# Reading a minibinder interface on an ArsR family regulator

The target is an ArsR family transcriptional regulator from Bacillales.

Target sequence: MTVSSHATIDELSACLKVLSDRTRLLMLKVMTKKAYCVCQLVEMFEMSQPAVSQHIAKLKQMHLLTESRKGQWRFYTLNKRAPQYELAMAVLEQIAIDDVTLCAVLENERSADC

Starting binder sequence: GRARVRRLFRAYNRLEDELIEVVSRLDEQGIDDDEGPEVQVVMRAFYAVSTELFAARRELAAEEANQ

Backbone model:
Amino acid sequence: MTVSSHATIDELSACLKVLSDRTRLLMLKVMTKKAYCVCQLVEMFEMSQPAVSQHIAKLKQMHLLTESRKGQWRFYTLNKRAPQYELAMAVLEQIAIDDVTLCAVLENERSADC
Amino acid sequence: GRARVRRLFRAYNRLEDELIEVVSRLDEQGIDDDEGPEVQVVMRAFYAVSTELFAARRELAAEEANQ
């Protein structure tokens, strides 16, 4: 008798819908390398704080992010214990390292400050 | 000074939690309305606190640099 940890169709569909957004895909990609706070993401993605927080909320609902604190700032990074972690990583690994949009976001990181 | 900055950080963090809760609840109901009235109420408060927090941080840093 084998107990599988594989996801249901509904669970996979929900995760894929969250991953399909261009901005959330990029946010997760940069979060494979380090943790970021909301105001850093605001600068990197040139978005409003509420818009960034809405994306963070959707990623957290799918358990894709873990949170840490430094001082009073909250930092977010990819949750290696997420039920769909392997799926997310498989998707993120398809992103070309020289993708123009990804490179632009990372170039803005030098000016990001909380 | 420092007490005001700490108070504003607590408010900032509380509002971030509230925004996440509102978005999560609406998503569970099948409502993907980023500009809905409930979201906008929280976002307006979040903008106000964020503005005060960053101003207070800038003022504190300037005060400490002059010492």

All structures and binding effects described here come from computation, and none has been measured.

## Around the target's strands

In the starting binder, which is the initial working design, Phe54 on helix 2 rests against target Cys39 and Trp73. What happens when Phe54Tyr adds a hydroxyl to its ring?

Prediction: The swap is neutral and is not kept. Tyr54 has no lasting contact with the target, which suggests that the original ring's contacts contribute little.

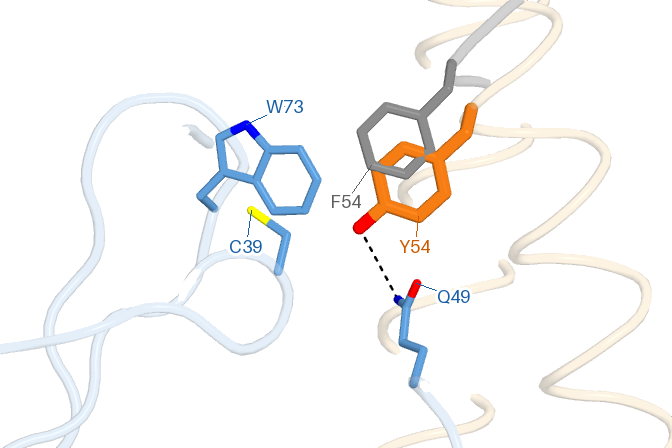
Phe54Tyr, with the old side chain in gray, the new one in orange, and target Cys39, Gln49 and Trp73 in blue. Throughout, dashed lines are the polar contacts of just the one model drawn; a bond that most other predictions lack is treated as absent in the text.

On binder helix 1, Phe9 lies against target Gln72 and Trp73, while Glu28 has no regular partner. How does a mutant with Phe9Asn and Glu28Leu fare?

Prediction: It comes out behind and is dropped. The complex cannot be modelled reliably, so the new contacts are unknown. Losing nonpolar surface beside target Trp73 is a plausible cost, but either swap could be responsible.

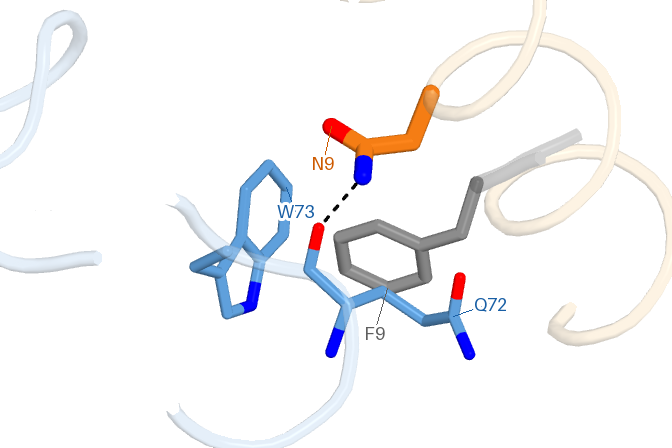
Phe9Asn, shown with target Gln72 and Trp73.

Binder Glu16, on helix 1, hydrogen bonds to target Tyr76. Binder Arg57, on helix 2, touches target Trp73 and hydrogen bonds to the backbone of target Cys114. What follows from Glu16Arg with Arg57Lys?

Prediction: The pair is deleterious, and the working design stands. No dependable binding arrangement emerges. Arg16 might be repelled by target Arg74, or lysine might not reproduce arginine's contacts, but the two effects cannot be separated.

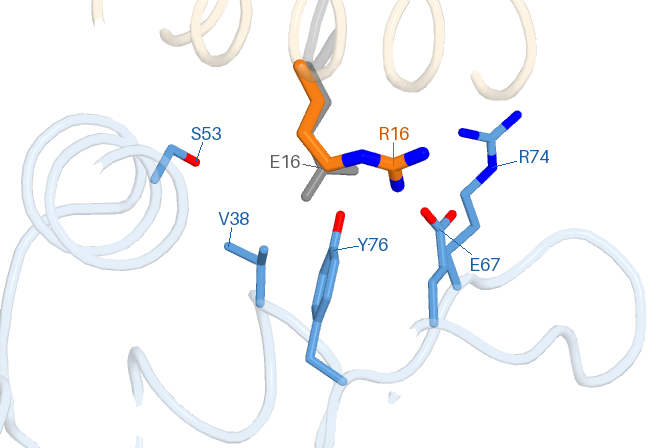
Glu16Arg, shown with target Val38, Ser53, Glu67, Arg74 and Tyr76.

## Along the target helix from Pro50 to Gln61

Tyr47 on binder helix 2 leans on target Pro50, whereas binder Glu28 is unengaged. What do Glu28Gly and Tyr47Asp do together?

Prediction: They make no appreciable difference, and neither is adopted here. Asp47 still meets target Pro50, and binder Ser50 now touches target Gln49. Contact with the proline apparently does not require an aromatic ring.

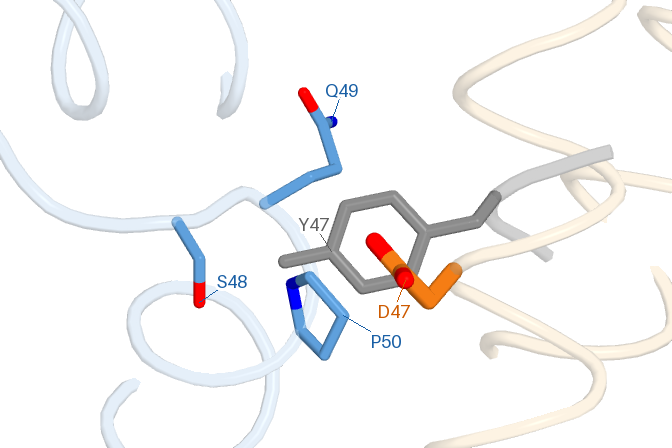
Tyr47Asp beside target Ser48, Gln49 and Pro50.

Asp27 on binder helix 1 sits against target Gln61 and hydrogen bonds to it. How does Asp27Ser, which leaves a smaller, uncharged side chain, compare?

Prediction: The mutant comes out level, so aspartate stays. Serine keeps the contact with target Gln61 but loses the hydrogen bond. That bond may be worth little, as is common where water competes for polar groups.

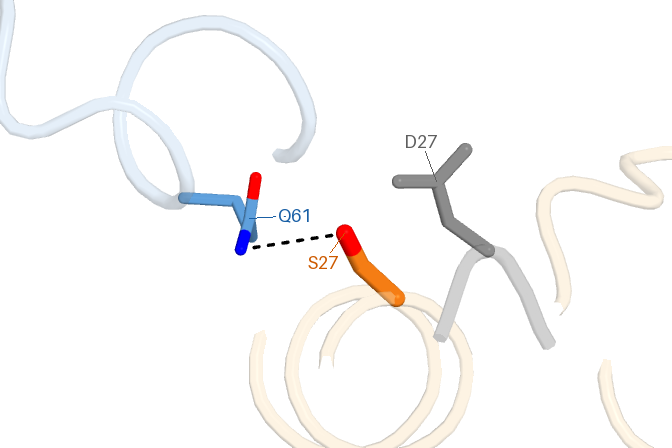
Asp27Ser beside target Gln61.

Also on binder helix 1, Tyr12 contacts target Trp73 and Leu19 contacts target Ser53. What is the effect of Tyr12Ser with Leu19Glu?

Prediction: This mutant falls behind and is set aside. Its placement on the target is too uncertain to assign contacts. Removing a ring and putting a charge where leucine sat could each be costly, though neither is tested alone.

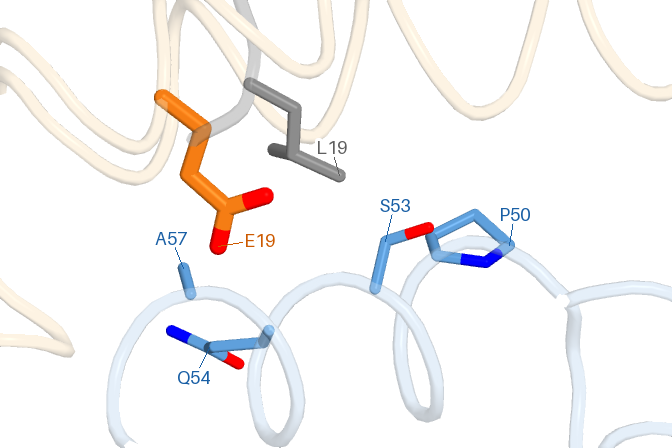
Leu19Glu, shown with target Pro50, Ser53, Gln54 and Ala57.

One helical turn along, binder Val23 nestles against target Ala57 and Lys58. What does the extra carbon of Val23Leu do?

Prediction: The swap is neutral, and valine remains. Leucine keeps both partners while the surrounding contacts shift. Binder Tyr12 gains a hydrogen bond to target Ser53, binder Asp32 gains a salt bridge to target Lys17, and binder Asp34 moves its packing from target Gln54 to Lys58. Meanwhile binder Leu19 leaves target Ser53, and binder Arg57 loses its bond to target Cys114. The gains and losses may cancel.

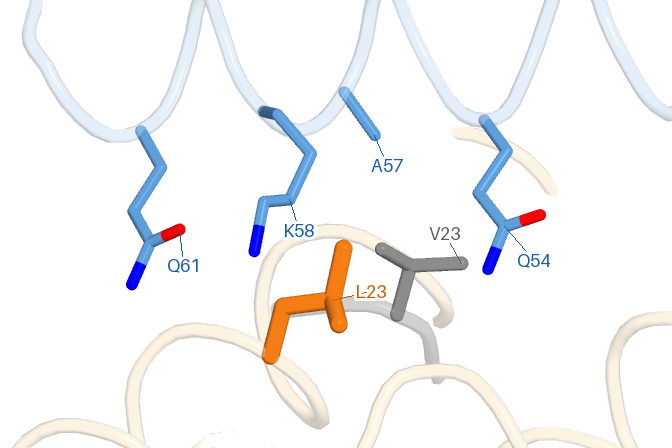
Val23Leu among target Gln54, Ala57, Lys58 and Gln61.

Binder Glu28, on helix 1, makes no persistent contact across the interface. Does Glu28Ala alone change anything?

Prediction: The mutant is about even with the working design and is not retained. Its binding geometry is uncertain, however, so this only weakly suggests that the glutamate is dispensable.

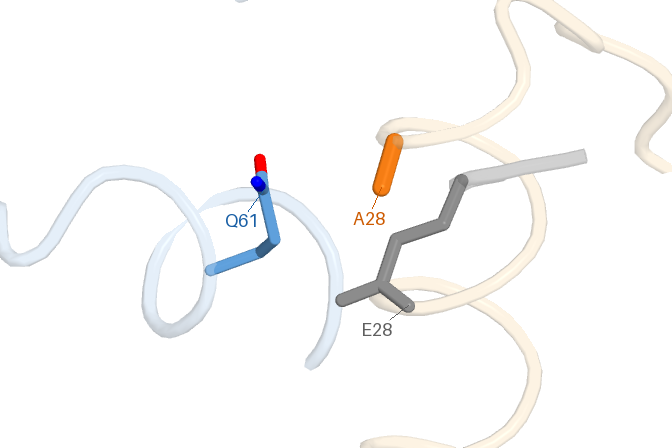
Glu28Ala, shown with target Gln61.

Ile20 on binder helix 1 fits against target Ala57 and Lys60. What happens when Ile20Val trims it by a carbon?

Prediction: The effect is neutral, and isoleucine stays. Valine reaches the same target residues, while binder Asp32 picks up a salt bridge to target Lys17. Either branched, nonpolar side chain seems to cover this patch adequately.

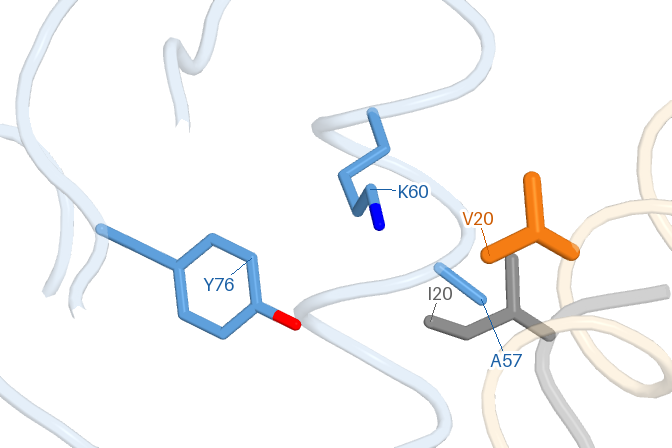
Ile20Val near target Ala57, Lys60 and Tyr76.

In the binder's loop, Asp34 touches target Gln54 and hydrogen bonds to it through its own backbone. Binder Glu28 still lacks a partner. How do Glu28Lys and Asp34Gly fare together?

Prediction: They come out level and are not carried forward. Gly34 preserves the backbone bond, which needs no side chain and may explain the tolerance. Lys28 only grazes target Gln61, and binder Arg57 gains a hydrogen bond to the backbone of target Asp113.

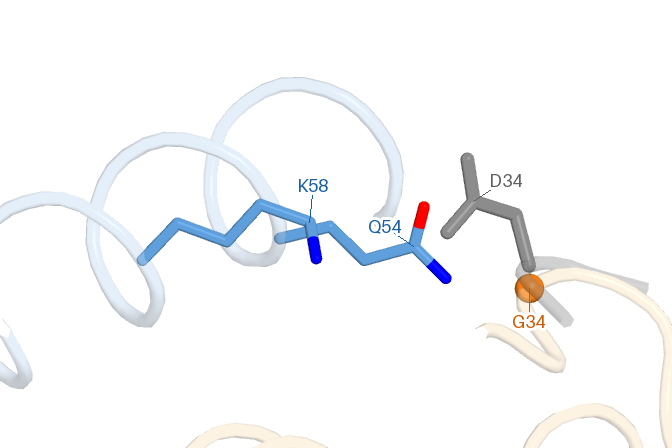
Asp34Gly beside target Gln54 and Lys58.

## The binder phenylalanines beside target Trp73

Near the start of binder helix 1, Val5 has no stable target contact, while Phe9 meets target Gln72 and Trp73. What comes of Val5Ser with Phe9Met?

Prediction: The combination is neutral, leaving the working design unchanged. Ser5 remains unengaged, Met9 keeps both of phenylalanine's partners, and binder Tyr12 gains a hydrogen bond to target Ser53. Set beside the mutant containing Phe9Asn, this hints that nonpolar bulk matters more here than aromaticity, although both mutants carry a second swap.

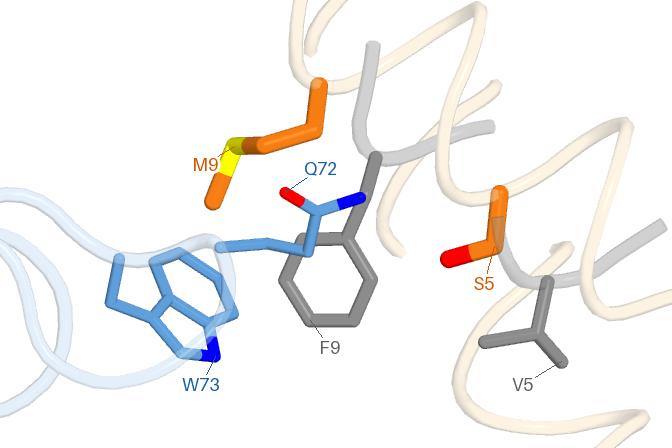
Phe9Met and Val5Ser, shown with target Gln72 and Trp73.

Binder Phe54 still lies against target Cys39 and Trp73. What if Phe54Asn replaces its ring with a small amide?

Prediction: Little changes overall, and the swap is not kept. Asn54 merely brushes target Gln49, and binder Asp34 loses its packing against target Gln54. Both tyrosine and asparagine give up the original contacts at no evident cost, so binder position 54 is probably not an anchor.

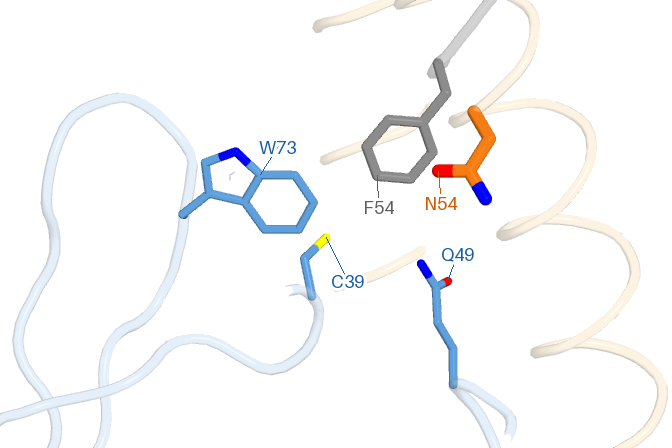
Phe54Asn, shown with target Cys39, Gln49 and Trp73.

## Around target Gln61, Pro50 and Tyr76

Binder Asp27 touches and hydrogen bonds to target Gln61, and Met43 on binder helix 2 rests on target Pro50. Where does a mutant with Asp27Tyr and Met43Ala land?

Prediction: It comes out far ahead and becomes the working design. Tyr27 spreads across target Val18, Lys58 and Gln61, while Ala43 still touches Pro50. Binder Leu19 shifts from target Ser53 to Pro50, binder Ser24 hydrogen bonds to the backbone of target Ala57, and binder Ser50 meets target Gln49. Binder Asp34 loses its backbone bond to target Gln54. The ring plausibly buries nonpolar surface beyond aspartate's reach, and alanine may let helix 2 settle closer, but the credit belongs to the pair.

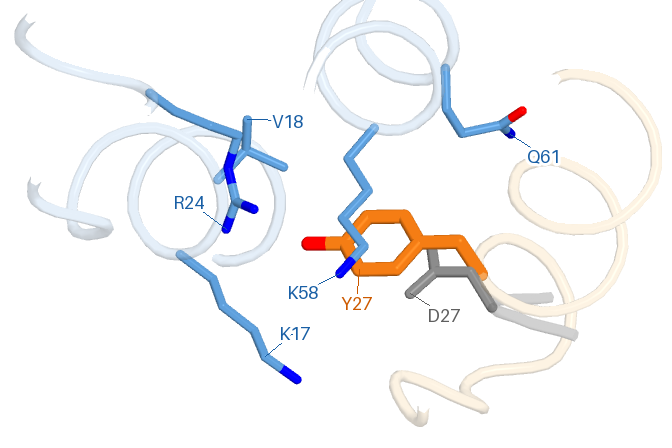
Asp27Tyr among target Lys17, Val18, Arg24, Lys58 and Gln61.

Ser24 on binder helix 1 now hydrogen bonds to the backbone of target Ala57. What does Ser24Trp do with its much larger side chain?

Prediction: The swap is strongly deleterious and is discarded. Trp24 contacts target Gln61 in place of the backbone bond, binder Tyr27 loses target Val18 and Lys58, and binder Leu19 regains target Ser53. The bulky indole probably props the helix away from the target, undoing much of the tyrosine's fit.

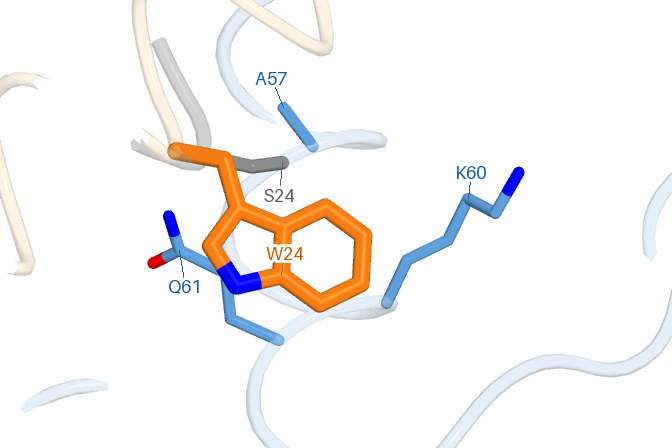
Ser24Trp beside target Ala57, Lys60 and Gln61.

In the working design, Tyr47 on binder helix 2 touches target Ser48 and Pro50. How does Tyr47Asp fare on its own in this setting?

Prediction: It is beneficial and joins the working design. Asp47 retains target Pro50, binder Ser24 gains contact with target Gln61, and binder Tyr27 extends to target Met62. A smaller residue may let the binder tilt toward the Tyr27 patch. The same swap is neutral in the earlier mutant, which has Glu28Gly and lacks Tyr27 and Ala43, so its value seems to depend on the surrounding sequence.

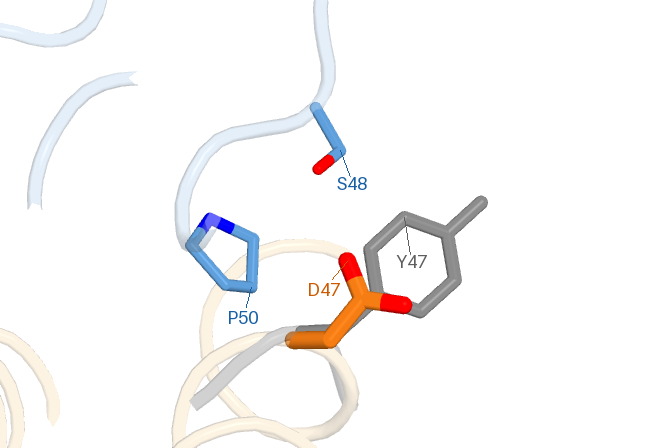
Tyr47Asp, shown with target Ser48 and Pro50.

Binder Glu16 hydrogen bonds to target Tyr76, while binder Ser24 bonds to the backbone of target Ala57 and touches Gln61. What results from Glu16Gln with Ser24Gly?

Prediction: The mutant comes out ahead, and both swaps are kept. Gln16 hydrogen bonds to target Ser53 instead, Gly24 only skims target Ala57 and Gln61, and a backbone hydrogen bond between binder Asn13 and target Arg74 disappears. These contacts do not readily explain the gain. Glycine may ease a tight approach, consistent with the tryptophan result, or an uncharged amide may be easier to bury than glutamate. Neither swap is isolated.

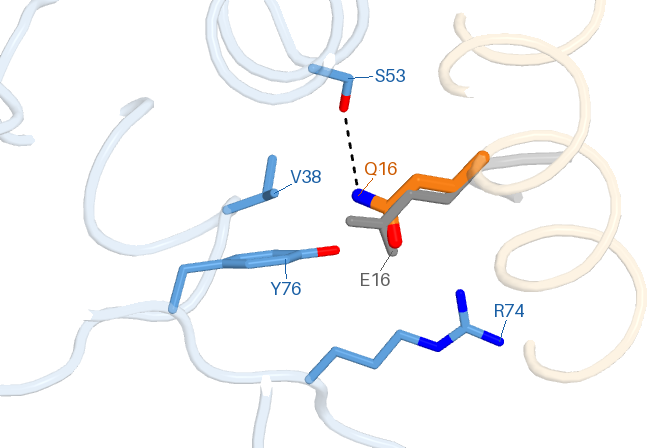
Glu16Gln among target Val38, Ser53, Arg74 and Tyr76.

## The whole interface

The best design of the series carries Glu16Gln, Ser24Gly, Asp27Tyr, Met43Ala and Tyr47Asp. It comes out far ahead of the start in the prediction, and its interface is modelled with confidence.

Final binder sequence: GRARVRRLFRAYNRLQDELIEVVGRLYEQGIDDDEGPEVQVVARAFDAVSTELFAARRELAAEEANQ

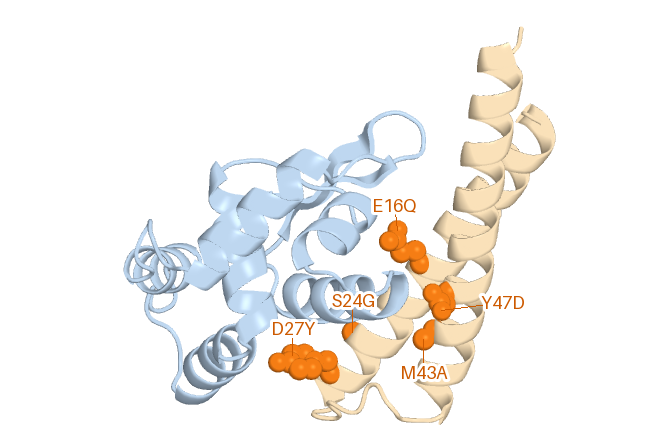
The final complex, with the target in pale blue, the binder in pale orange, and side chains that differ from the start as orange spheres.

The predictions favor a binder whose helix 1 lays a nonpolar ridge of Leu19, Ile20 and Val23 along target Pro50, Gln54, Ala57 and Lys58, with modest size changes tolerated at positions 20 and 23. Beyond that ridge they favor Tyr27, covering target Val18, Lys58, Gln61 and Met62, in combination with the smaller Ala43 and Asp47 on helix 2. Binder position 24 is best kept small, and glycine there does well alongside an uncharged Gln16.

Toward the target's strands, the models support a large nonpolar residue at binder position 9 against target Gln72 and Trp73. Binder Asp17 pairs with target Arg74, binder Asp32 with target Lys58, and binder Asn13 with the backbone of target Gln72, though no mutant tests these residues. Binder positions 5, 34 and 54 appear more forgiving.

Above all, the predictions disfavor bulk at binder position 24. Less certainly, because the swaps come in pairs, they argue against small polar residues at positions 9 and 12, a charge at 19, and arginine at 16 combined with lysine at 57.